# Nanobody design against a Methylobacterium FixH family protein

Target, the FixH family protein (possibly a single domain): MGTGVALASSFSRGSSDPYAFELVEREVKQGYGTTILVRLVDERTGKVVPDAVLFISRIDMSPHGMAAMTAPLELQADTMPGYYRFETDLSMEGAWALTLAAKIPGHPNPIQRRLVLQAVP

Starting nanobody, numbered sequentially: QVQLQESGGGLVQPGGSLRLSCAASGDTFSIYAMGWYRQAPGHQRELVAVKANERNSAYTESVKGRFTISRDNARKMVYLQMNSLKPEDTAVYYCNAEIVDFGDPDDPLPDYWGQGTQVTVSS

Folding the sequences together gives this model.
Amino acid sequence: MGTGVALASSFSRGSSDPYAFELVEREVKQGYGTTILVRLVDERTGKVVPDAVLFISRIDMSPHGMAAMTAPLELQADTMPGYYRFETDLSMEGAWALTLAAKIPGHPNPIQRRLVLQAVP
Amino acid sequence: QVQLQESGGGLVQPGGSLRLSCAASGDTFSIYAMGWYRQAPGHQRELVAVKANERNSAYTESVKGRFTISRDNARKMVYLQMNSLKPEDTAVYYCNAEIVDFGDPDDPLPDYWGQGTQVTVSS
């Protein structure tokens, strides 16, 4: 399959699984060294999922049509299980899309989610 | 396009060991995470072990302490060392690779699967 082509039976189709990434704060400071904190939750129980392996993280300005405007994301090692702390450099105010994908032990498929956060002064 | 081929399955007695291998070929430079899933007859497929980097691995609870995933990026191989095997480990084991491709951010990320290798734990 080529670049950008969705595969049949993709895990993003039929999103009946109970897992969601949640932004702890939906507004973050525009600028260098900004922290983004995300948690992975089982929506059936409200509990964090402590042992998922995050394998994709990307942030870009695709909500403003500027998908090539990306920023570095550095996952920090000092987070609690089920929480993911990133340091980033958000050069522009506005909406940024955060794309995260993880494998969850015991679950049949990887999960992928897209979150939108706001960079504010 | 990535192709995955598993090997190393077989019949083994309880308490025994097997080492599964998965060879990746094709356009493999974008492989980000590799994992092993298993599916027993009548059961849903489940992730057994995943390895993204030296420190970023996880295991399903029932195999912790018995199974070890490792990867050799130079040879494009992933391995699953299975020790202290139990009858409940009987399943077809599938190698899986996730590929990073951000062409359209709304599209699902592509992933690839091997054909599977049977592991049977039985006296």

All structures and binding outcomes here come from computation rather than experiment.

## 1. Y59N and D107S

With Y59N and D107S installed, the nanobody is predicted to be an inferior binder. Y59 in CDR2 grazes target D51 and P105, and D107 in CDR3 grazes target Q112. The mutant has no reliable pose, which such light contacts hardly explain. The starting design remains the incumbent.

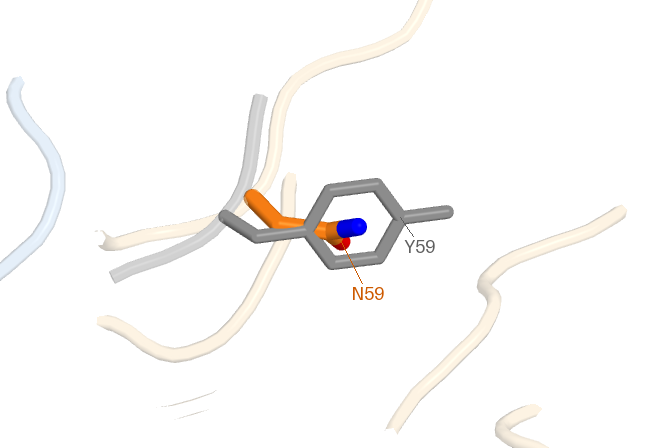
Y59N overlaid on the earlier pose, with no target residue nearby; close-ups show old side chains gray, new ones orange and target residues blue. These views use one predicted model apiece and draw its polar contacts as dashes; only those that persist from model to model count as bonds in the text.

## 2. F102L and D111N

The expected effect of F102L and D111N on affinity is detrimental. In CDR3, F102 rests against target R58, while D111 has no stable partner. Losing an aromatic ring beside arginine may explain why the pose becomes uncertain, but neither mutation is isolated. Both are dropped.

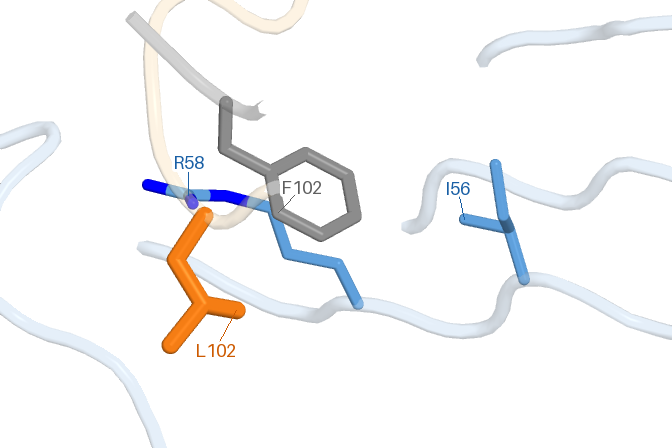
F102L with target I56 and R58.

## 3. V50Q

With V50Q, predicted binding suffers. V50 in CDR2 packs against target V53 and K103, and glutamine leaves no dependable pose. The site probably prefers a compact, nonpolar side chain, and valine stays.

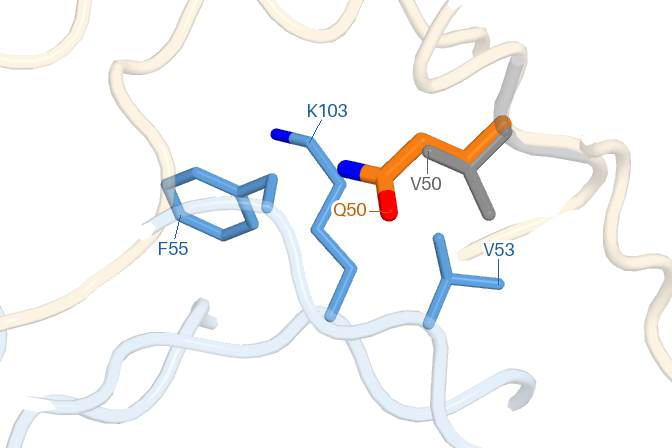
V50Q overlaid on the earlier pose, with target V53, F55 and K103.

## 4. E98V

E98V weakens the modelled interaction with the target. E98 in CDR3 lies against target F55, K103 and P110; with valine, the complex cannot be placed confidently. Glutamate, which is retained, plausibly supplies both reach and a charge complementary to the lysine.

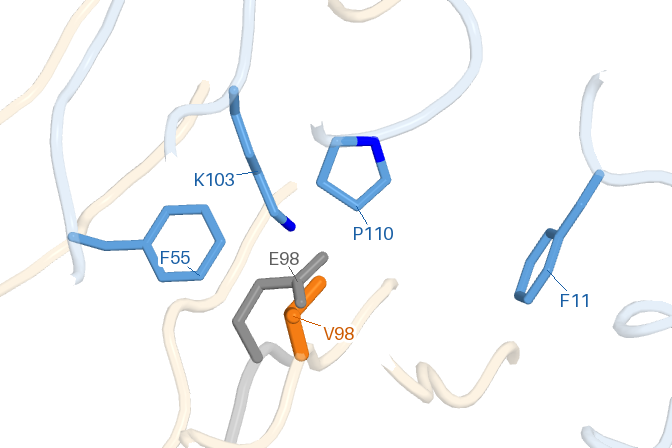
E98V with target F11, F55, K103 and P110.

## 5. V50Y and F102Q

Carrying V50Y and F102Q, the design is predicted to underperform the incumbent. No credible pose emerges, and both are discarded. Tyrosine may crowd target V53 and K103, while glutamine removes the ring beside target R58; either could be responsible.

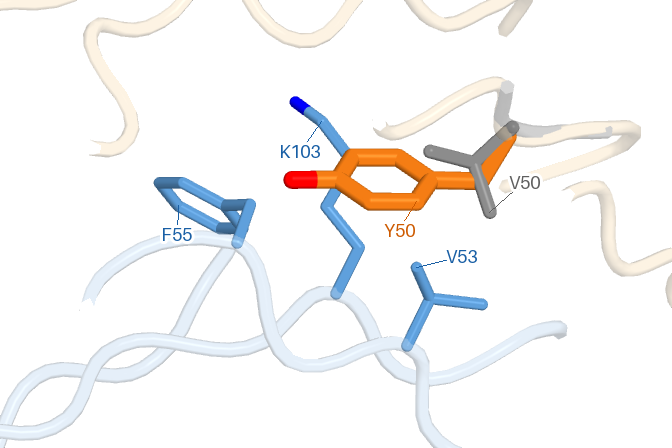
V50Y overlaid on the earlier pose, with target V53, F55 and K103.

## 6. E98F and Y112F

With E98F and Y112F in place, the model expects a poorer binder. The pose is unresolved, and neither is kept. Y112 in CDR3 has no lasting target contact, so suspicion falls on removing the acid beside target K103, as E98V also does.

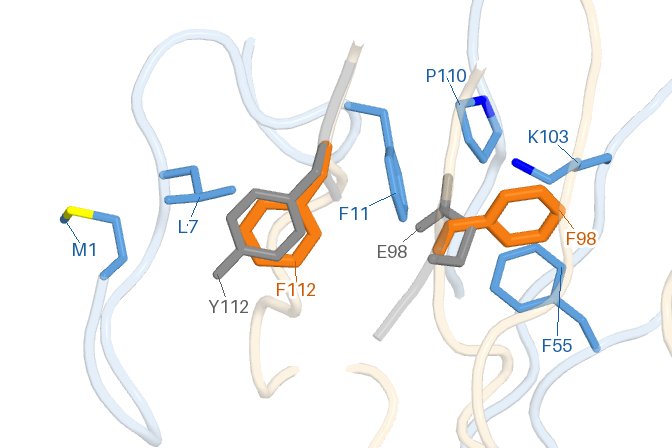
E98F and Y112F overlaid on the earlier pose, with target M1, L7, F11, F55, K103 and P110.

## 7. Y59W and N96S

The predicted effect of Y59W and N96S is unfavorable. N96 in CDR3 hydrogen-bonds to target K103, which serine may be too short to reach, though tryptophan's bulk could also matter. No trustworthy pose results, and the incumbent stands.

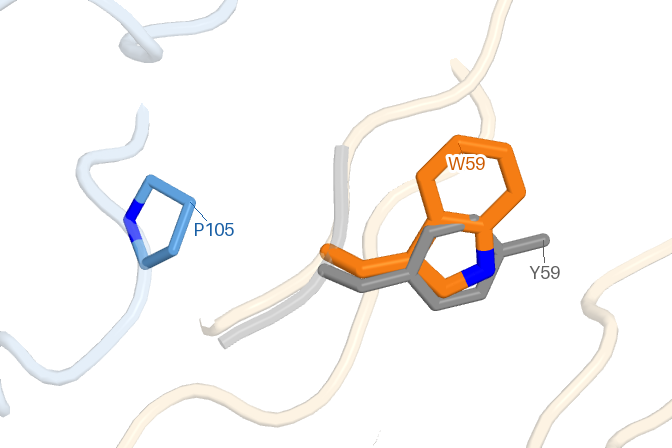
Y59W overlaid on the earlier pose, with target P105.

## 8. N56R

With N56R, predicted binding improves. In CDR2, asparagine brushes target V53, whereas the longer arginine brushes target L75. The pose shifts, and binder L109 gains packing against target R13, so the benefit may be indirect. This design becomes the incumbent.

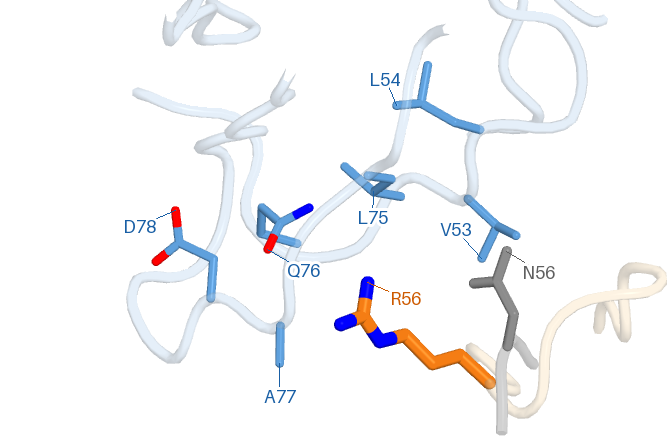
N56R with target V53, L54, L75, Q76, A77 and D78.

## 9. A52T and G103K

Together, A52T and G103K strengthen the computed interaction. T52 in CDR2 skims target V53 and L54, as alanine does. In CDR3, lysine gives up glycine's faint contact with target R58, and binder L109 leaves target R13. The contacts do not explain the gain, but both mutations carry forward.

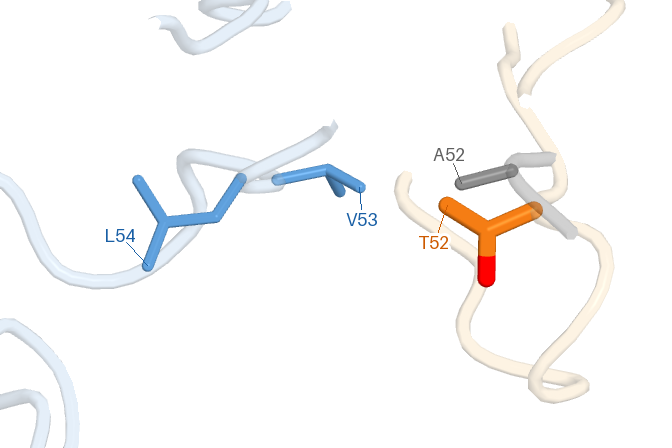
A52T with target V53 and L54.

## 10. A58S

The A58S design falls behind the incumbent in prediction. Alanine in CDR2 lightly touches target D51, V53 and P105, while serine hydrogen-bonds to the D51 backbone. That bond may not repay the cost of desolvating a hydroxyl among nonpolar neighbors, and alanine stays.

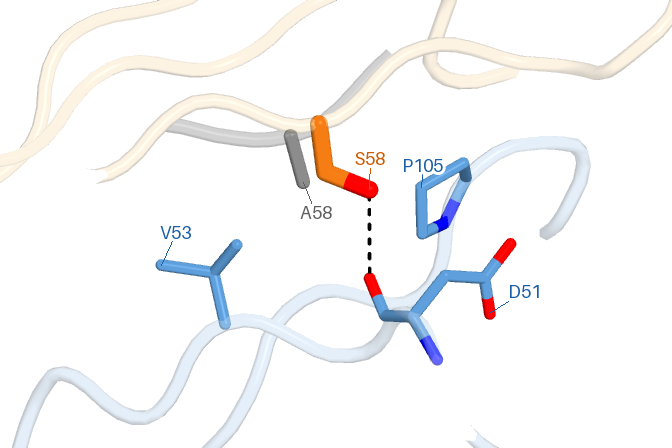
A58S with target D51, V53 and P105.

## 11. Y32F and A33M

With Y32F and A33M installed, the nanobody is predicted to be a far inferior binder. In CDR1, Y32 packs against target F55 and A33 just reaches it. The mutant lacks a reliable pose, perhaps because methionine needs more room than alanine. The pair is rejected.

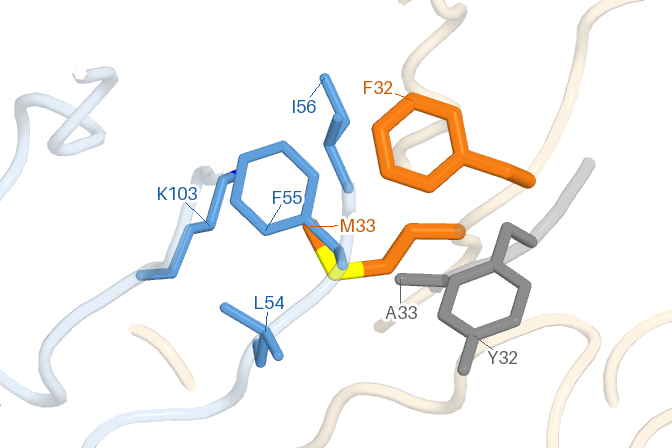
A33M and Y32F with target L54, F55, I56 and K103.

## 12. R56L and Y59L

The expected effect of R56L and Y59L on affinity is strongly detrimental. L56 grazes target V53 and L54 instead of L75, while L59 keeps tyrosine's light contacts. These small differences leave the loss unexplained, although it fits arginine's earlier advantage. Neither is adopted.

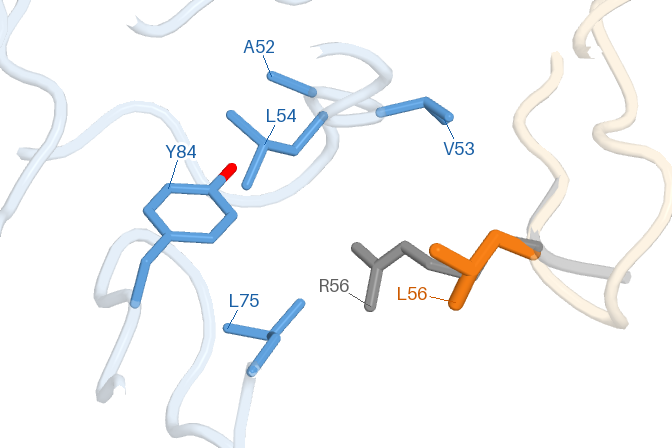
R56L with target A52, V53, L54, L75 and Y84.

## 13. Y32F

With Y32F alone, predicted binding is essentially unaffected. Contact with target F55 loosens, while binder Y37 gains a hydrogen bond to target K103. The hydroxyl at position 32 seems dispensable, implicating A33M in design 11. The incumbent keeps its tyrosine.

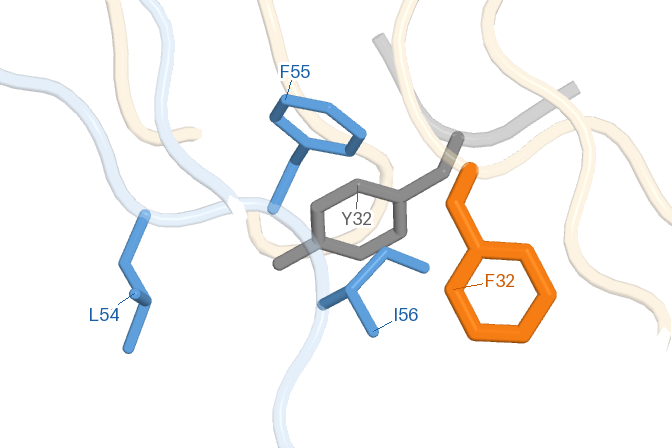
Y32F with target L54, F55 and I56.

## 14. E98F and P105E

E98F with P105E greatly weakens the modelled interaction. The incumbent's E98 forms a salt bridge with target K103, which phenylalanine cannot do. Binder P105, in CDR3, skims target R58, D60, T99 and Q112, and replacing it may also loosen the loop. The pose becomes uncertain, and both are dropped.

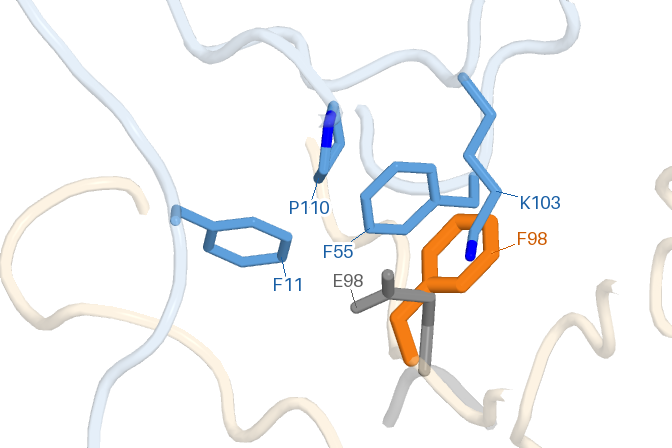
E98F overlaid on the earlier pose, with target F11, F55, K103 and P110.

## 15. Y59H and D106E

Carrying Y59H and D106E, the design is predicted to perform like the incumbent. H59 still brushes target P105, E106 in CDR3 loses aspartate's marginal contact with target R114, and binder A58 settles against target P105. Both mutated sites appear peripheral, and the incumbent stands.

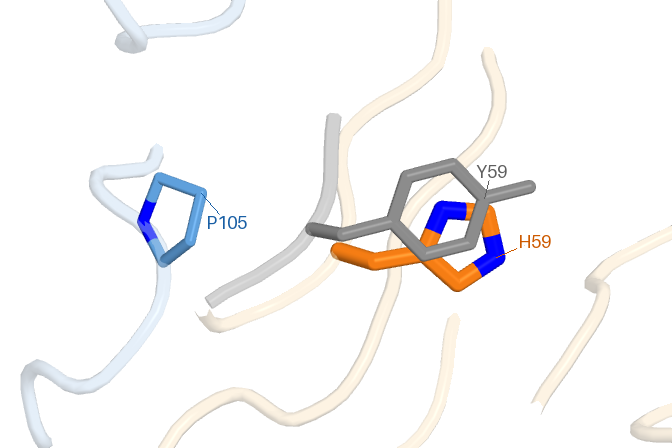
Y59H with target P105.

## 16. R56K and N96V

With R56K and N96V in place, the model expects a much poorer binder. No dependable pose remains, and neither is retained. Lysine preserves the charge near target L75, whereas valine cannot reproduce asparagine's hydrogen bond to target K103, making N96V the likelier, though unproven, cause.

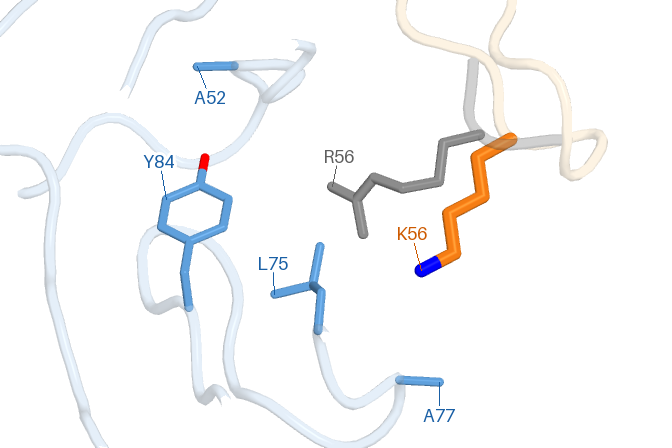
R56K overlaid on the earlier pose, with target A52, L75, A77 and Y84.

## 17. N53R and D107A

The predicted effect of N53R and D107A is beneficial. Position 53 in CDR2 has no stable target contact before or after, and A107 grazes target Q112 as aspartate does. The gain may arise elsewhere: binder Y32 now packs against target I56, T52 against F55, and Y37 hydrogen-bonds to K103, although binder L47 loses target I104. Both mutations join the incumbent.

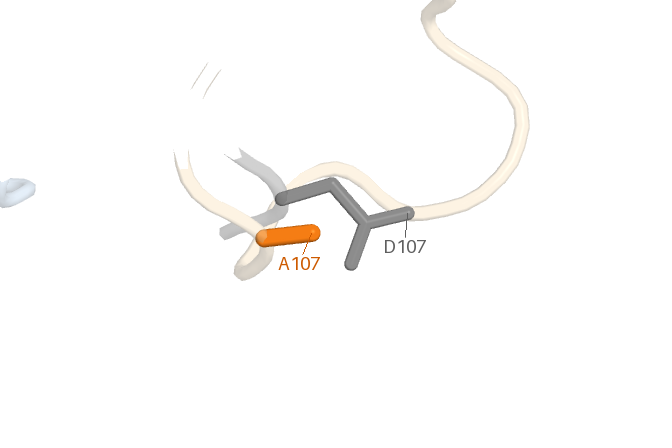
D107A, with no target residue close enough to draw.

## 18. I99T and P110I

With I99T and P110I, predicted binding improves. Neither CDR3 position holds a lasting target contact before or after. The pose shifts, however, bringing binder L109 against target A101 and P110, and binder Y112 against target A8. Replacing proline may let the loop reseat, though I99T could contribute. Both are kept.

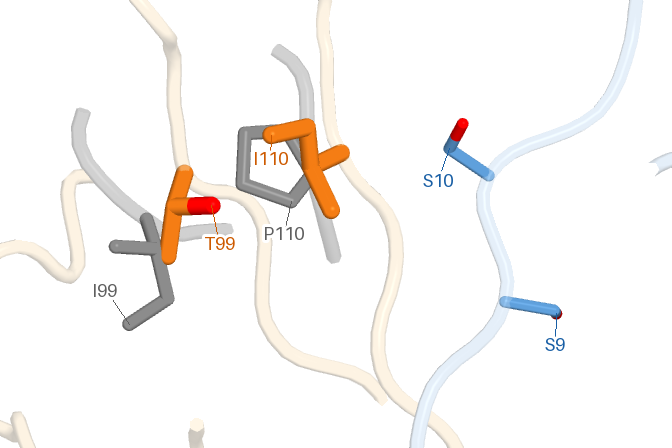
P110I and I99T with target S9 and S10.

## What the target favors

Design 18 is the best overall, with a confidently modelled interface and far better predicted binding than the start. It carries A52T, N53R, N56R, I99T, G103K, D107A and P110I.

Final nanobody: QVQLQESGGGLVQPGGSLRLSCAASGDTFSIYAMGWYRQAPGHQRELVAVKTRERRSAYTESVKGRFTISRDNARKMVYLQMNSLKPEDTAVYYCNAETVDFKDPDAPLIDYWGQGTQVTVSS

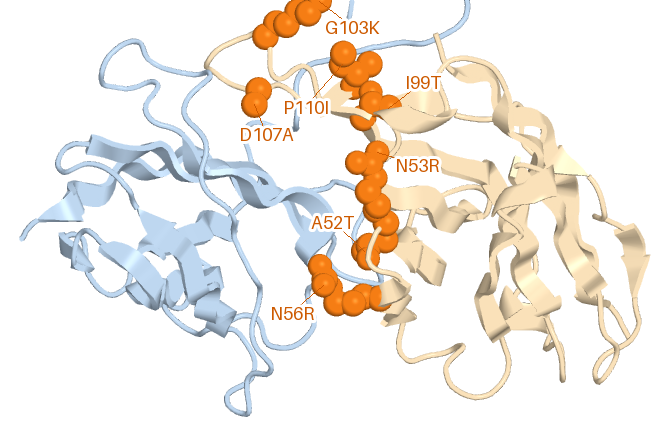
The final complex, with the target pale blue, the binder pale orange and mutated side chains as orange spheres.

The predictions favor polar partners for target K103: hydrogen bonds from binder Y37 and N96, and a salt bridge from E98. Binder E98 and D111 also pair with target R13. Around target V53, F55 and I56, compact binder residues at 33, 50, 52 and 58 appear suitable, with an aromatic at 32. Arginine is favored at binder 56, where it finally hydrogen-bonds to the target L54 backbone.

In CDR3, F102 covers target I56 and R58, while hydrophobic L109 spans target R13, F55, A101, P110 and Q112. Framework residues 44–47 and T60 hold the target's P105–N109 loop, partly through backbone hydrogen bonds, although no mutation tests them.

The predictions disfavor hydrophobic replacements for binder E98, larger or polar side chains at 50, and serine at 58. Paired mutations also caution against enlarging A33 or replacing N96 or F102. The predicted gains come from CDR positions with little initial target contact, which suggests preserving the central contacts while varying the loop residues around them.